Reshaping a nanobody against a ParD-like antitoxin

The surface this nanobody covers is mostly helical, with a connecting loop and a mix of hydrophobic, polar and charged side chains. It belongs to a ParD-like antitoxin from a type II toxin-antitoxin system of Gammaproteobacteria. All structures here are computed, so every effect on binding is a prediction rather than a measurement.

Target sequence: MASKPLRLDEELVDAASLVGKVKKRSAAKQIEYWAALGKNAKENPDLPIHFIEDVMEAEEERKQGLTSEYRFG

Starting nanobody: EVQLLESGGGLVQPGGSLRLSCAASGFTVSDFWMYWVRQAPGKGPEWVSTIRPFSGSTYYADSVKGRFTISRDNSKNTLYLQMNSLRAEDTAVYYCAKIVVSGPYQLEFYRGQGTLVTVSS

Modelled complex:
């Protein structure tokens, strides 16, 4: 998909790389996950963060099982 | 048209039971994350319980665990909340809600109009 280059703080990238290795994500994908989680949690303060994580993880799993022609509906 | 219609609220004594219903139309309940949230007078909303799409795994807030049960009946496209051992602090308007994942950075929620539960001696 489309992406843009971005200069990021080295400590952030290093932390994401370490956590991403455990979570089977690249450093970039780990940073994107943290950003999505933070945004969704901030916008939905009445929901526990673990529930938001479960929804996001389930959606990520669904997308990894998709070809370009398929979607859960 | 997506609609959620809650019912089953009312006045009940402490220790009593109620079953809330949420009749859904315009979508299939089992395909989505569905949850109950409540809002007591003068307070912010509080998440109560969630049921996962497909598998139907259930989750509960600590304050209701062991007393409340979320379920769904796919033949009636209806979500339920069975509330047992009710306490005064359970008094609230209860809303059923559907989560839509619009993108990796966007969760959207549909909520019904709510049904009032009053627990009073």
């Amino acid at each position: 998909m489309a992406s843009k280059p971005l200069r990021l703080d080295e400590e952030l990238v290093d932390a994401a790389s370490l956590v991403g290795k455990v979570k089977k994500r690249s450093a970039a994908k780990q940073i994107e996950y943290w950003a999505a989680l933070g945004k969704n949690a901030k916008e939905n303060p009445d929901l526990p963060i673990h529930f938001i994580e479960d929804v996001m993880e389930a959606e990520e799993e669904r997308k990894q099982g998709l070809t370009s022609e398929y979607r859960f509906g | 048209e997506v609609q959620l219609l809650e019912s089953g609220g009312g006045l009940v004594q402490p220790g009593g039971s109620l079953r809330l219903s949420c009749a859904a139309s315009g979508f299939t309940v089992s395909d989505f994350w569905m949850y109950w949230v409540r809002q007591a007078p003068g307070k912010g909303p509080e998440w109560v319980s969630t049921i996962r799409p497909f598998s139907g795994s259930t989750y509960y807030a600590d304050s209701v665990k062991g007393r409340f049960t979320i379920s769904r009946d796919n033949s009636k496209n209806t979500l339920y909340l069975q509330m047992n051992s009710l306490r005064a602090e359970d008094t609230a308007v209860y809303y059923c809600a559907k989560i839509v994942v619009s993108g990796p950075y966007q969760l959207e929620f549909y909520r019904g109009q709510g049904t009032l539960v009053t627990v009073s001696s």

Residues are numbered sequentially along each chain, not by an antibody scheme. All substitutions are in the nanobody, whose binding loops are CDR1, CDR2 and CDR3. Each mutant is built on and compared with the working design, meaning the best so far.

The first mutant, p.Trp33Tyr/p.Gln106His, shrinks an aromatic ring system in CDR1 and trades an amide for an imidazole in CDR3. The starting nanobody cannot be placed reliably on the target, so its contacts are unknown. Computed binding stays about level, and the placement remains uncertain.

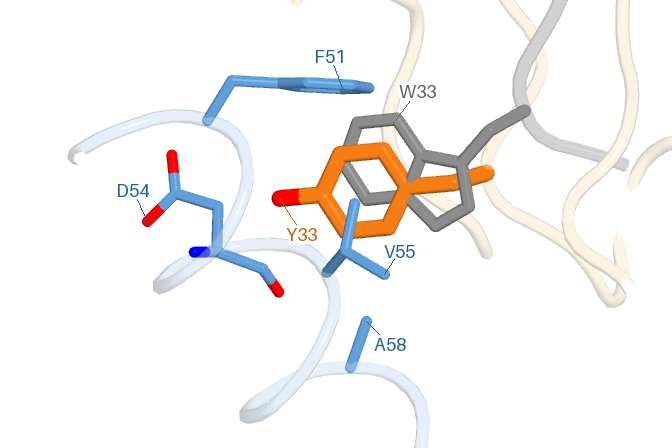
Position 33 in p.Trp33Tyr, with the old side chain gray, the new one orange, and target Phe51, Asp54, Val55 and Ala58 blue. These views use one predicted model apiece and draw its polar contacts as dashes; the description keeps to bonds found in a majority of the models.

In p.Trp33Ile/p.Leu107His, CDR1 gives up an aromatic side chain and a CDR3 leucine becomes more polar. The modelled interface deteriorates. With no dependable pose, contacts cannot explain why.

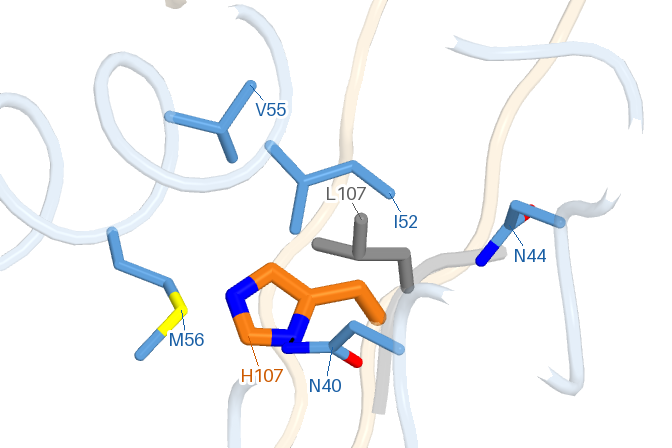
The p.Leu107His site with target Asn40, Asn44, Ile52, Val55 and Met56.

Next, p.Tyr35Arg/p.Tyr105Asp replaces tyrosines in CDR1 and CDR3 with charged residues. The pair is predicted to weaken binding. Losing a ring may matter, but this mutant also lacks a trustworthy placement.

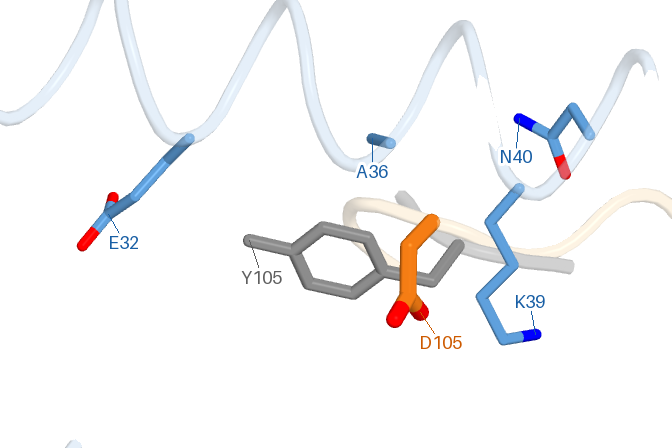
The p.Tyr105Asp site with target Glu32, Ala36, Lys39 and Asn40.

The mutant p.Ile99Leu/p.Val101Leu reshapes two hydrophobic side chains in CDR3. Computed binding hardly moves, and the starting design stays. In this model, Leu99 rests against target Val55 and Leu101 against target Glu59, with no evident advantage.

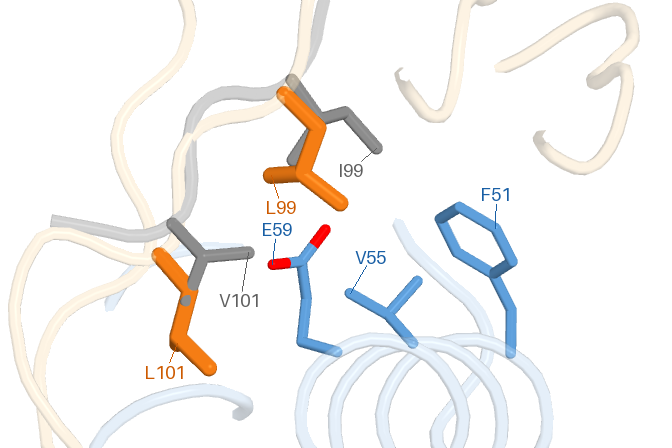
Both sites of p.Ile99Leu/p.Val101Leu with target Phe51, Val55 and Glu59.

With p.Tyr105Arg/p.Leu107Tyr, CDR3 gains a positive charge at one position and a ring at another. Computed binding goes down. The pose is too uncertain to suggest which change is responsible.

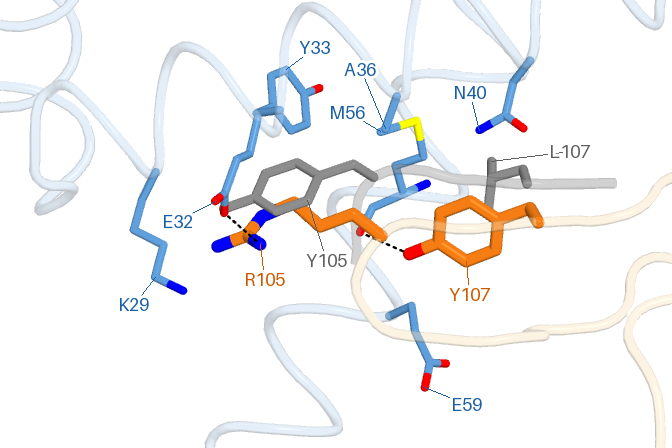
The p.Tyr105Arg/p.Leu107Tyr sites, with the old binder overlaid on the new pose, among target residues including Glu32, Tyr33, Asn40 and Met56.

The CDR1 substitution p.Trp33Tyr now comes alone. It leaves computed binding essentially unchanged and the placement unresolved, suggesting that a smaller ring is tolerated here.

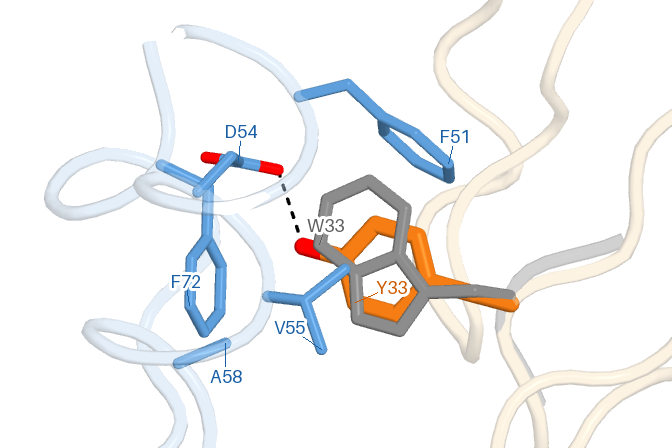
The p.Trp33Tyr site with target Phe51, Asp54, Val55, Ala58 and Phe72.

In CDR3, p.Phe109Thr exchanges a bulky ring, its contacts unknown, for a small polar side chain. Computed binding goes up sharply, and this becomes the working design. The nanobody now has a defined pose, in which Thr109 only grazes target Asn44 and Leu47. Since threonine makes so little contact, the likely benefit is removing a ring that obstructs docking against the target's loop.

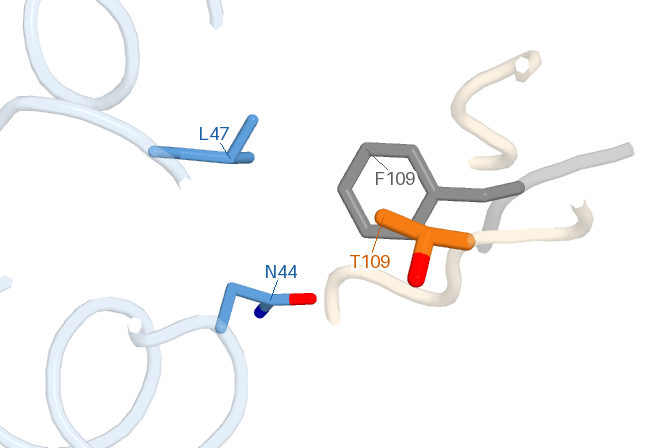
The p.Phe109Thr site with target Asn44 and Leu47.

The mutant p.Tyr35Phe/p.Thr109Ser removes the hydroxyl from Tyr35, which lies against target Leu47 and Phe51, and a methyl from Thr109 beside the target's loop. The modelled interface improves, and both substitutions are kept. Phe35 retains the same partners, while Ser109 just brushes target Asn44. Elsewhere, binder Ile99 and Leu107 lose some packing and Gln106 loses its hydrogen bond to target Lys39, so the contacts do not explain the gain.

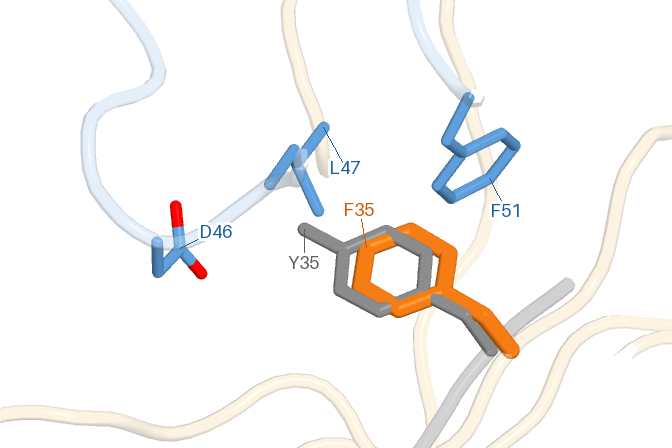
The p.Tyr35Phe site with target Asp46, Leu47 and Phe51.

Next, p.Phe35Trp/p.Glu108Ser enlarges the ring facing target Leu47 and Phe51 and removes a CDR3 charge that scarcely reaches target Asn44. Computed binding goes down steeply. Trp35 meets target Asp46 and Leu47 but no longer Phe51, while Ser108 remains peripheral. Tryptophan may fit this space poorly, though the lost charge could also contribute.

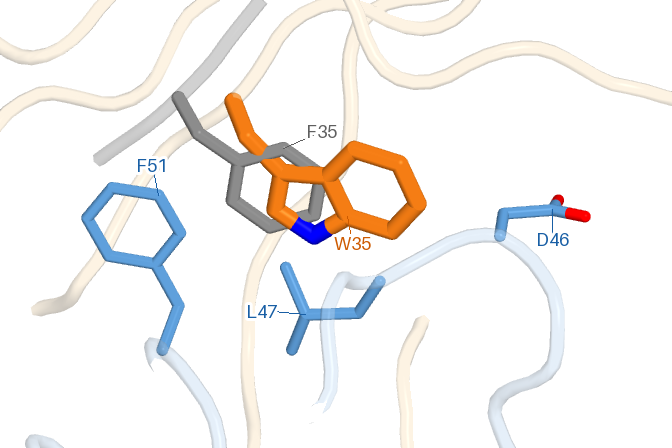
The p.Phe35Trp site with target Asp46, Leu47 and Phe51.

In p.Ile99Leu/p.Tyr105Phe, the original isoleucine touches target Phe51, and the tyrosine lies on target Ala36 with a backbone hydrogen bond to Lys39. The pair is predicted to weaken binding. Those contacts survive, and Leu99 adds target Val55 while Phe105 adds target Ala35. The contacts offer no clear cause, although the missing tyrosine hydroxyl is a candidate.

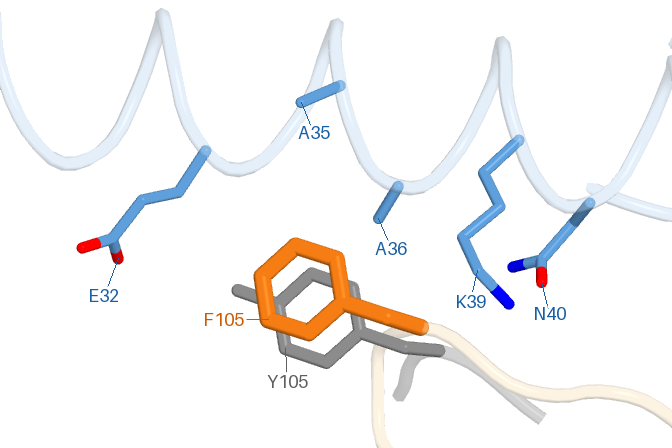
The p.Tyr105Phe site with target Glu32, Ala35, Ala36, Lys39 and Asn40.

Back in CDR1, p.Trp33Phe/p.Phe35Tyr shrinks the side chain covering target Phe51, Asp54, Val55 and Ala58, and restores the hydroxyl on the ring against target Leu47 and Phe51. Computed binding goes up, making this the working design. Both rings keep their partners. Binder Trp47 gains packing with target Leu47, binder Tyr59 with target Phe51, and binder Arg52 forms a salt bridge to target Asp54, while CDR3 loses some packing and backbone hydrogen bonds. The smaller ring may let neighboring residues settle closer, but neither substitution can take sole credit.

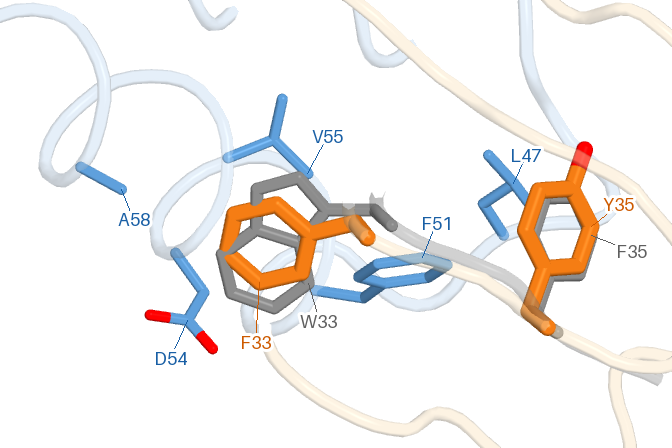
Both sites of p.Trp33Phe/p.Phe35Tyr with target Leu47, Phe51, Asp54, Val55 and Ala58.

The single substitution p.Leu107Gln puts an amide where leucine nestles against target Asn40 and Ile52. The modelled interface deteriorates badly. Gln107 makes backbone hydrogen bonds to target Asn40 and Asn44 and touches Val55, but leaves Ile52. The added bonds apparently cannot make up for lost hydrophobic packing.

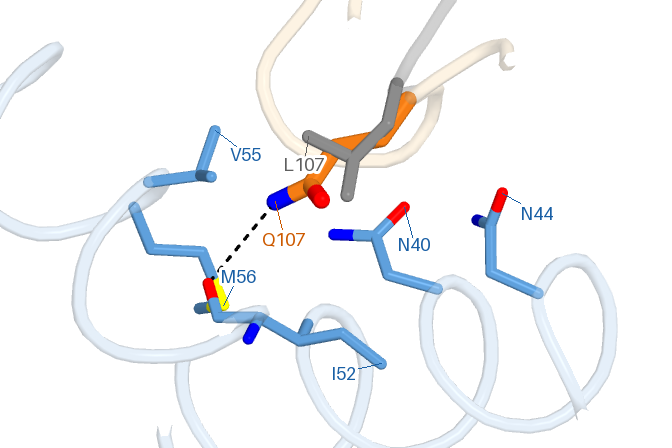
The p.Leu107Gln site with target Asn40, Asn44, Ile52, Val55 and Met56.

With p.Thr50Gly/p.Tyr105Phe, CDR2 loses a side chain that contacts target Phe51, and the ring on target Ala36 and Lys39 loses its hydroxyl. Computed binding goes down. Gly50 hardly reaches Phe51, whereas Phe105 keeps its contacts and adds target Glu32. A gap beside Phe51 is a plausible cause, though p.Tyr105Phe has now appeared in two unfavorable pairs.

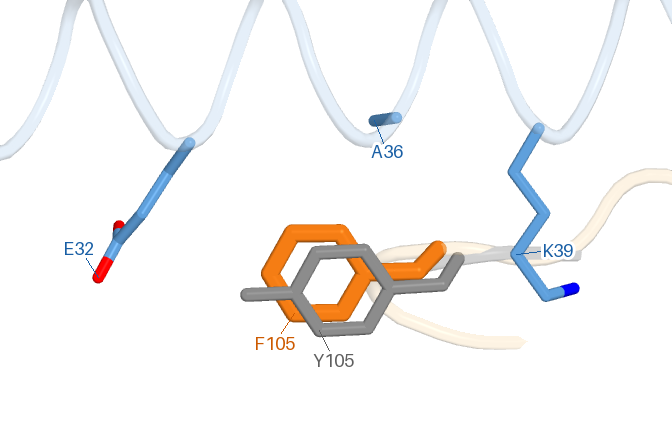
The p.Tyr105Phe site with target Glu32, Ala36 and Lys39.

The mutant p.Val101Arg/p.Tyr105Lys introduces positive charges where valine touches target Val55 and Glu59 and tyrosine touches target Ala36 and Lys39. It is predicted to weaken binding greatly. Arg101 forms a salt bridge with target Glu59, as Lys105 does with target Glu32. However, the arginine leaves Val55 and approaches the like charge of target Lys63, and binder Leu107 slips off target Ile52. The salt bridges probably repay too little of the repulsion and lost packing.

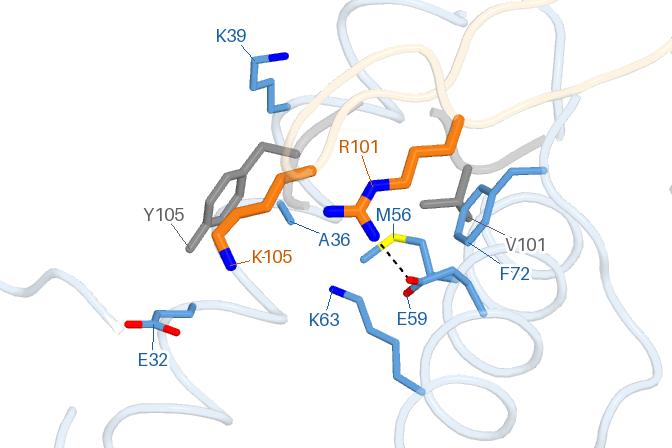
Both sites of p.Val101Arg/p.Tyr105Lys among target residues including Glu32, Lys39, Glu59 and Lys63.

In p.Tyr35Met, a flexible chain replaces the ring against target Leu47 and Phe51. Computed binding goes down by a wide margin. Met35 holds only Leu47, and binder Trp47 and Tyr59 also lose target Phe51. Hydrophobic character alone seems insufficient here.

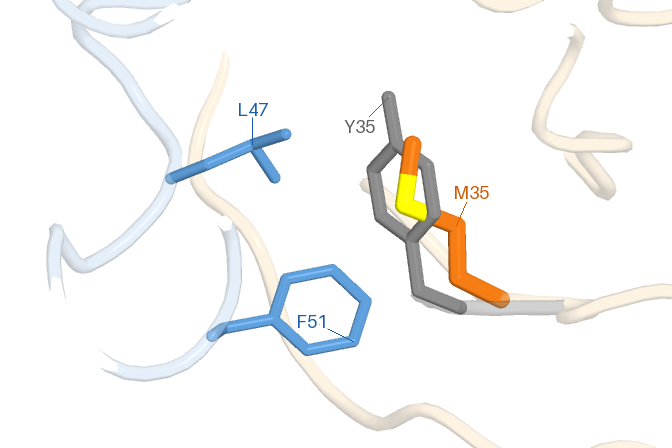
The p.Tyr35Met site with target Leu47 and Phe51.

A short, branched side chain takes the same ring's place in p.Tyr35Val. The modelled interface deteriorates severely. Val35 touches target Phe51 but not Leu47, the pose shifts, and binder Trp47 loses both. Valine is probably too short to span them.

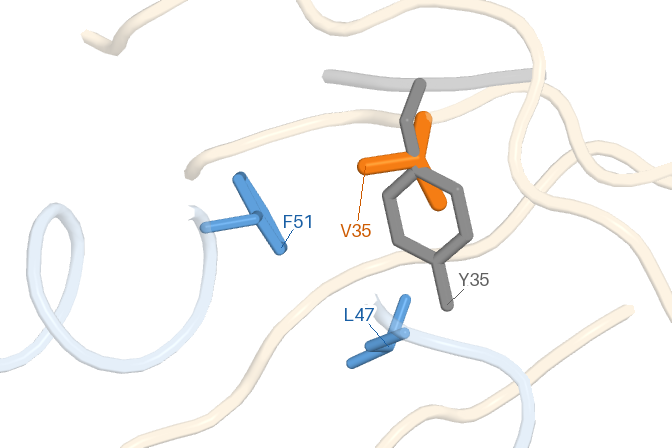
The p.Tyr35Val site with target Leu47 and Phe51.

With p.Tyr35Lys, a positive charge replaces the ring on that hydrophobic pair. This is predicted to weaken binding drastically. Lys35 forms a salt bridge with target Asp46 but abandons Leu47 and Phe51, and binder Arg52 loses its salt bridge to target Asp54. As with methionine and valine, the likely problem is failing to cover both hydrophobic residues.

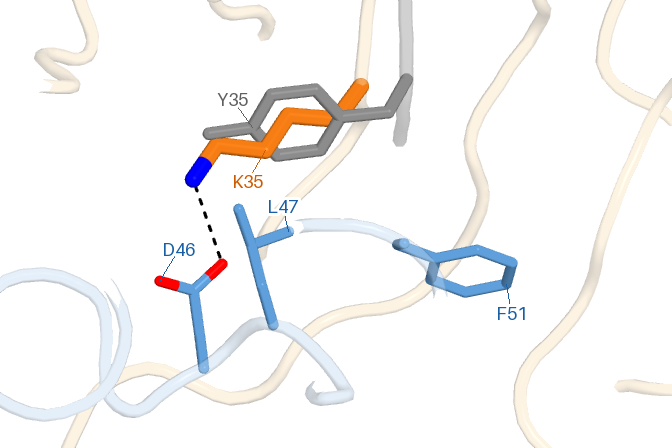
The p.Tyr35Lys site with target Asp46, Leu47 and Phe51.

The best design overall differs from the start by p.Trp33Phe/p.Phe109Ser, with position 35 back at tyrosine. Its computed binding is far better than the start's, although the interface is predicted with only moderate confidence.

Final nanobody: EVQLLESGGGLVQPGGSLRLSCAASGFTVSDFFMYWVRQAPGKGPEWVSTIRPFSGSTYYADSVKGRFTISRDNSKNTLYLQMNSLRAEDTAVYYCAKIVVSGPYQLESYRGQGTLVTVSS

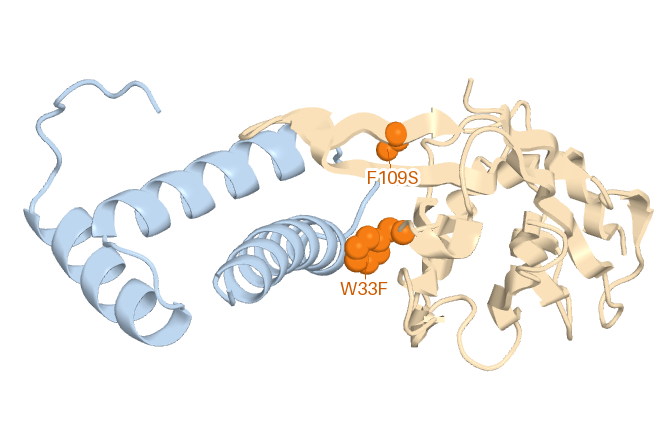
The whole final complex, with the target pale blue, the nanobody pale orange, and the side chains changed by p.Trp33Phe/p.Phe109Ser as orange spheres.

For this target, the predictions favor a largely aromatic cradle around its Leu47 and Phe51, built from binder Phe33, Tyr35, Trp47, Thr50, Tyr59 and Ile99. Position 35 does best with tyrosine or phenylalanine, which span both target residues. At the rim, binder Arg52 and Tyr59 provide polar partners for target Asp54.

Along CDR3, the models favor hydrophobic Leu107 against target Ile52 and a small serine or threonine at 109 beside the target's loop. They also support keeping Val101 on target Val55 and Tyr105 on target Ala36 and Lys39, though that evidence comes from paired substitutions. They argue against a bulky ring at 109, a nonaromatic residue at 35, and giving up hydrophobic packing in exchange for new hydrogen bonds or salt bridges.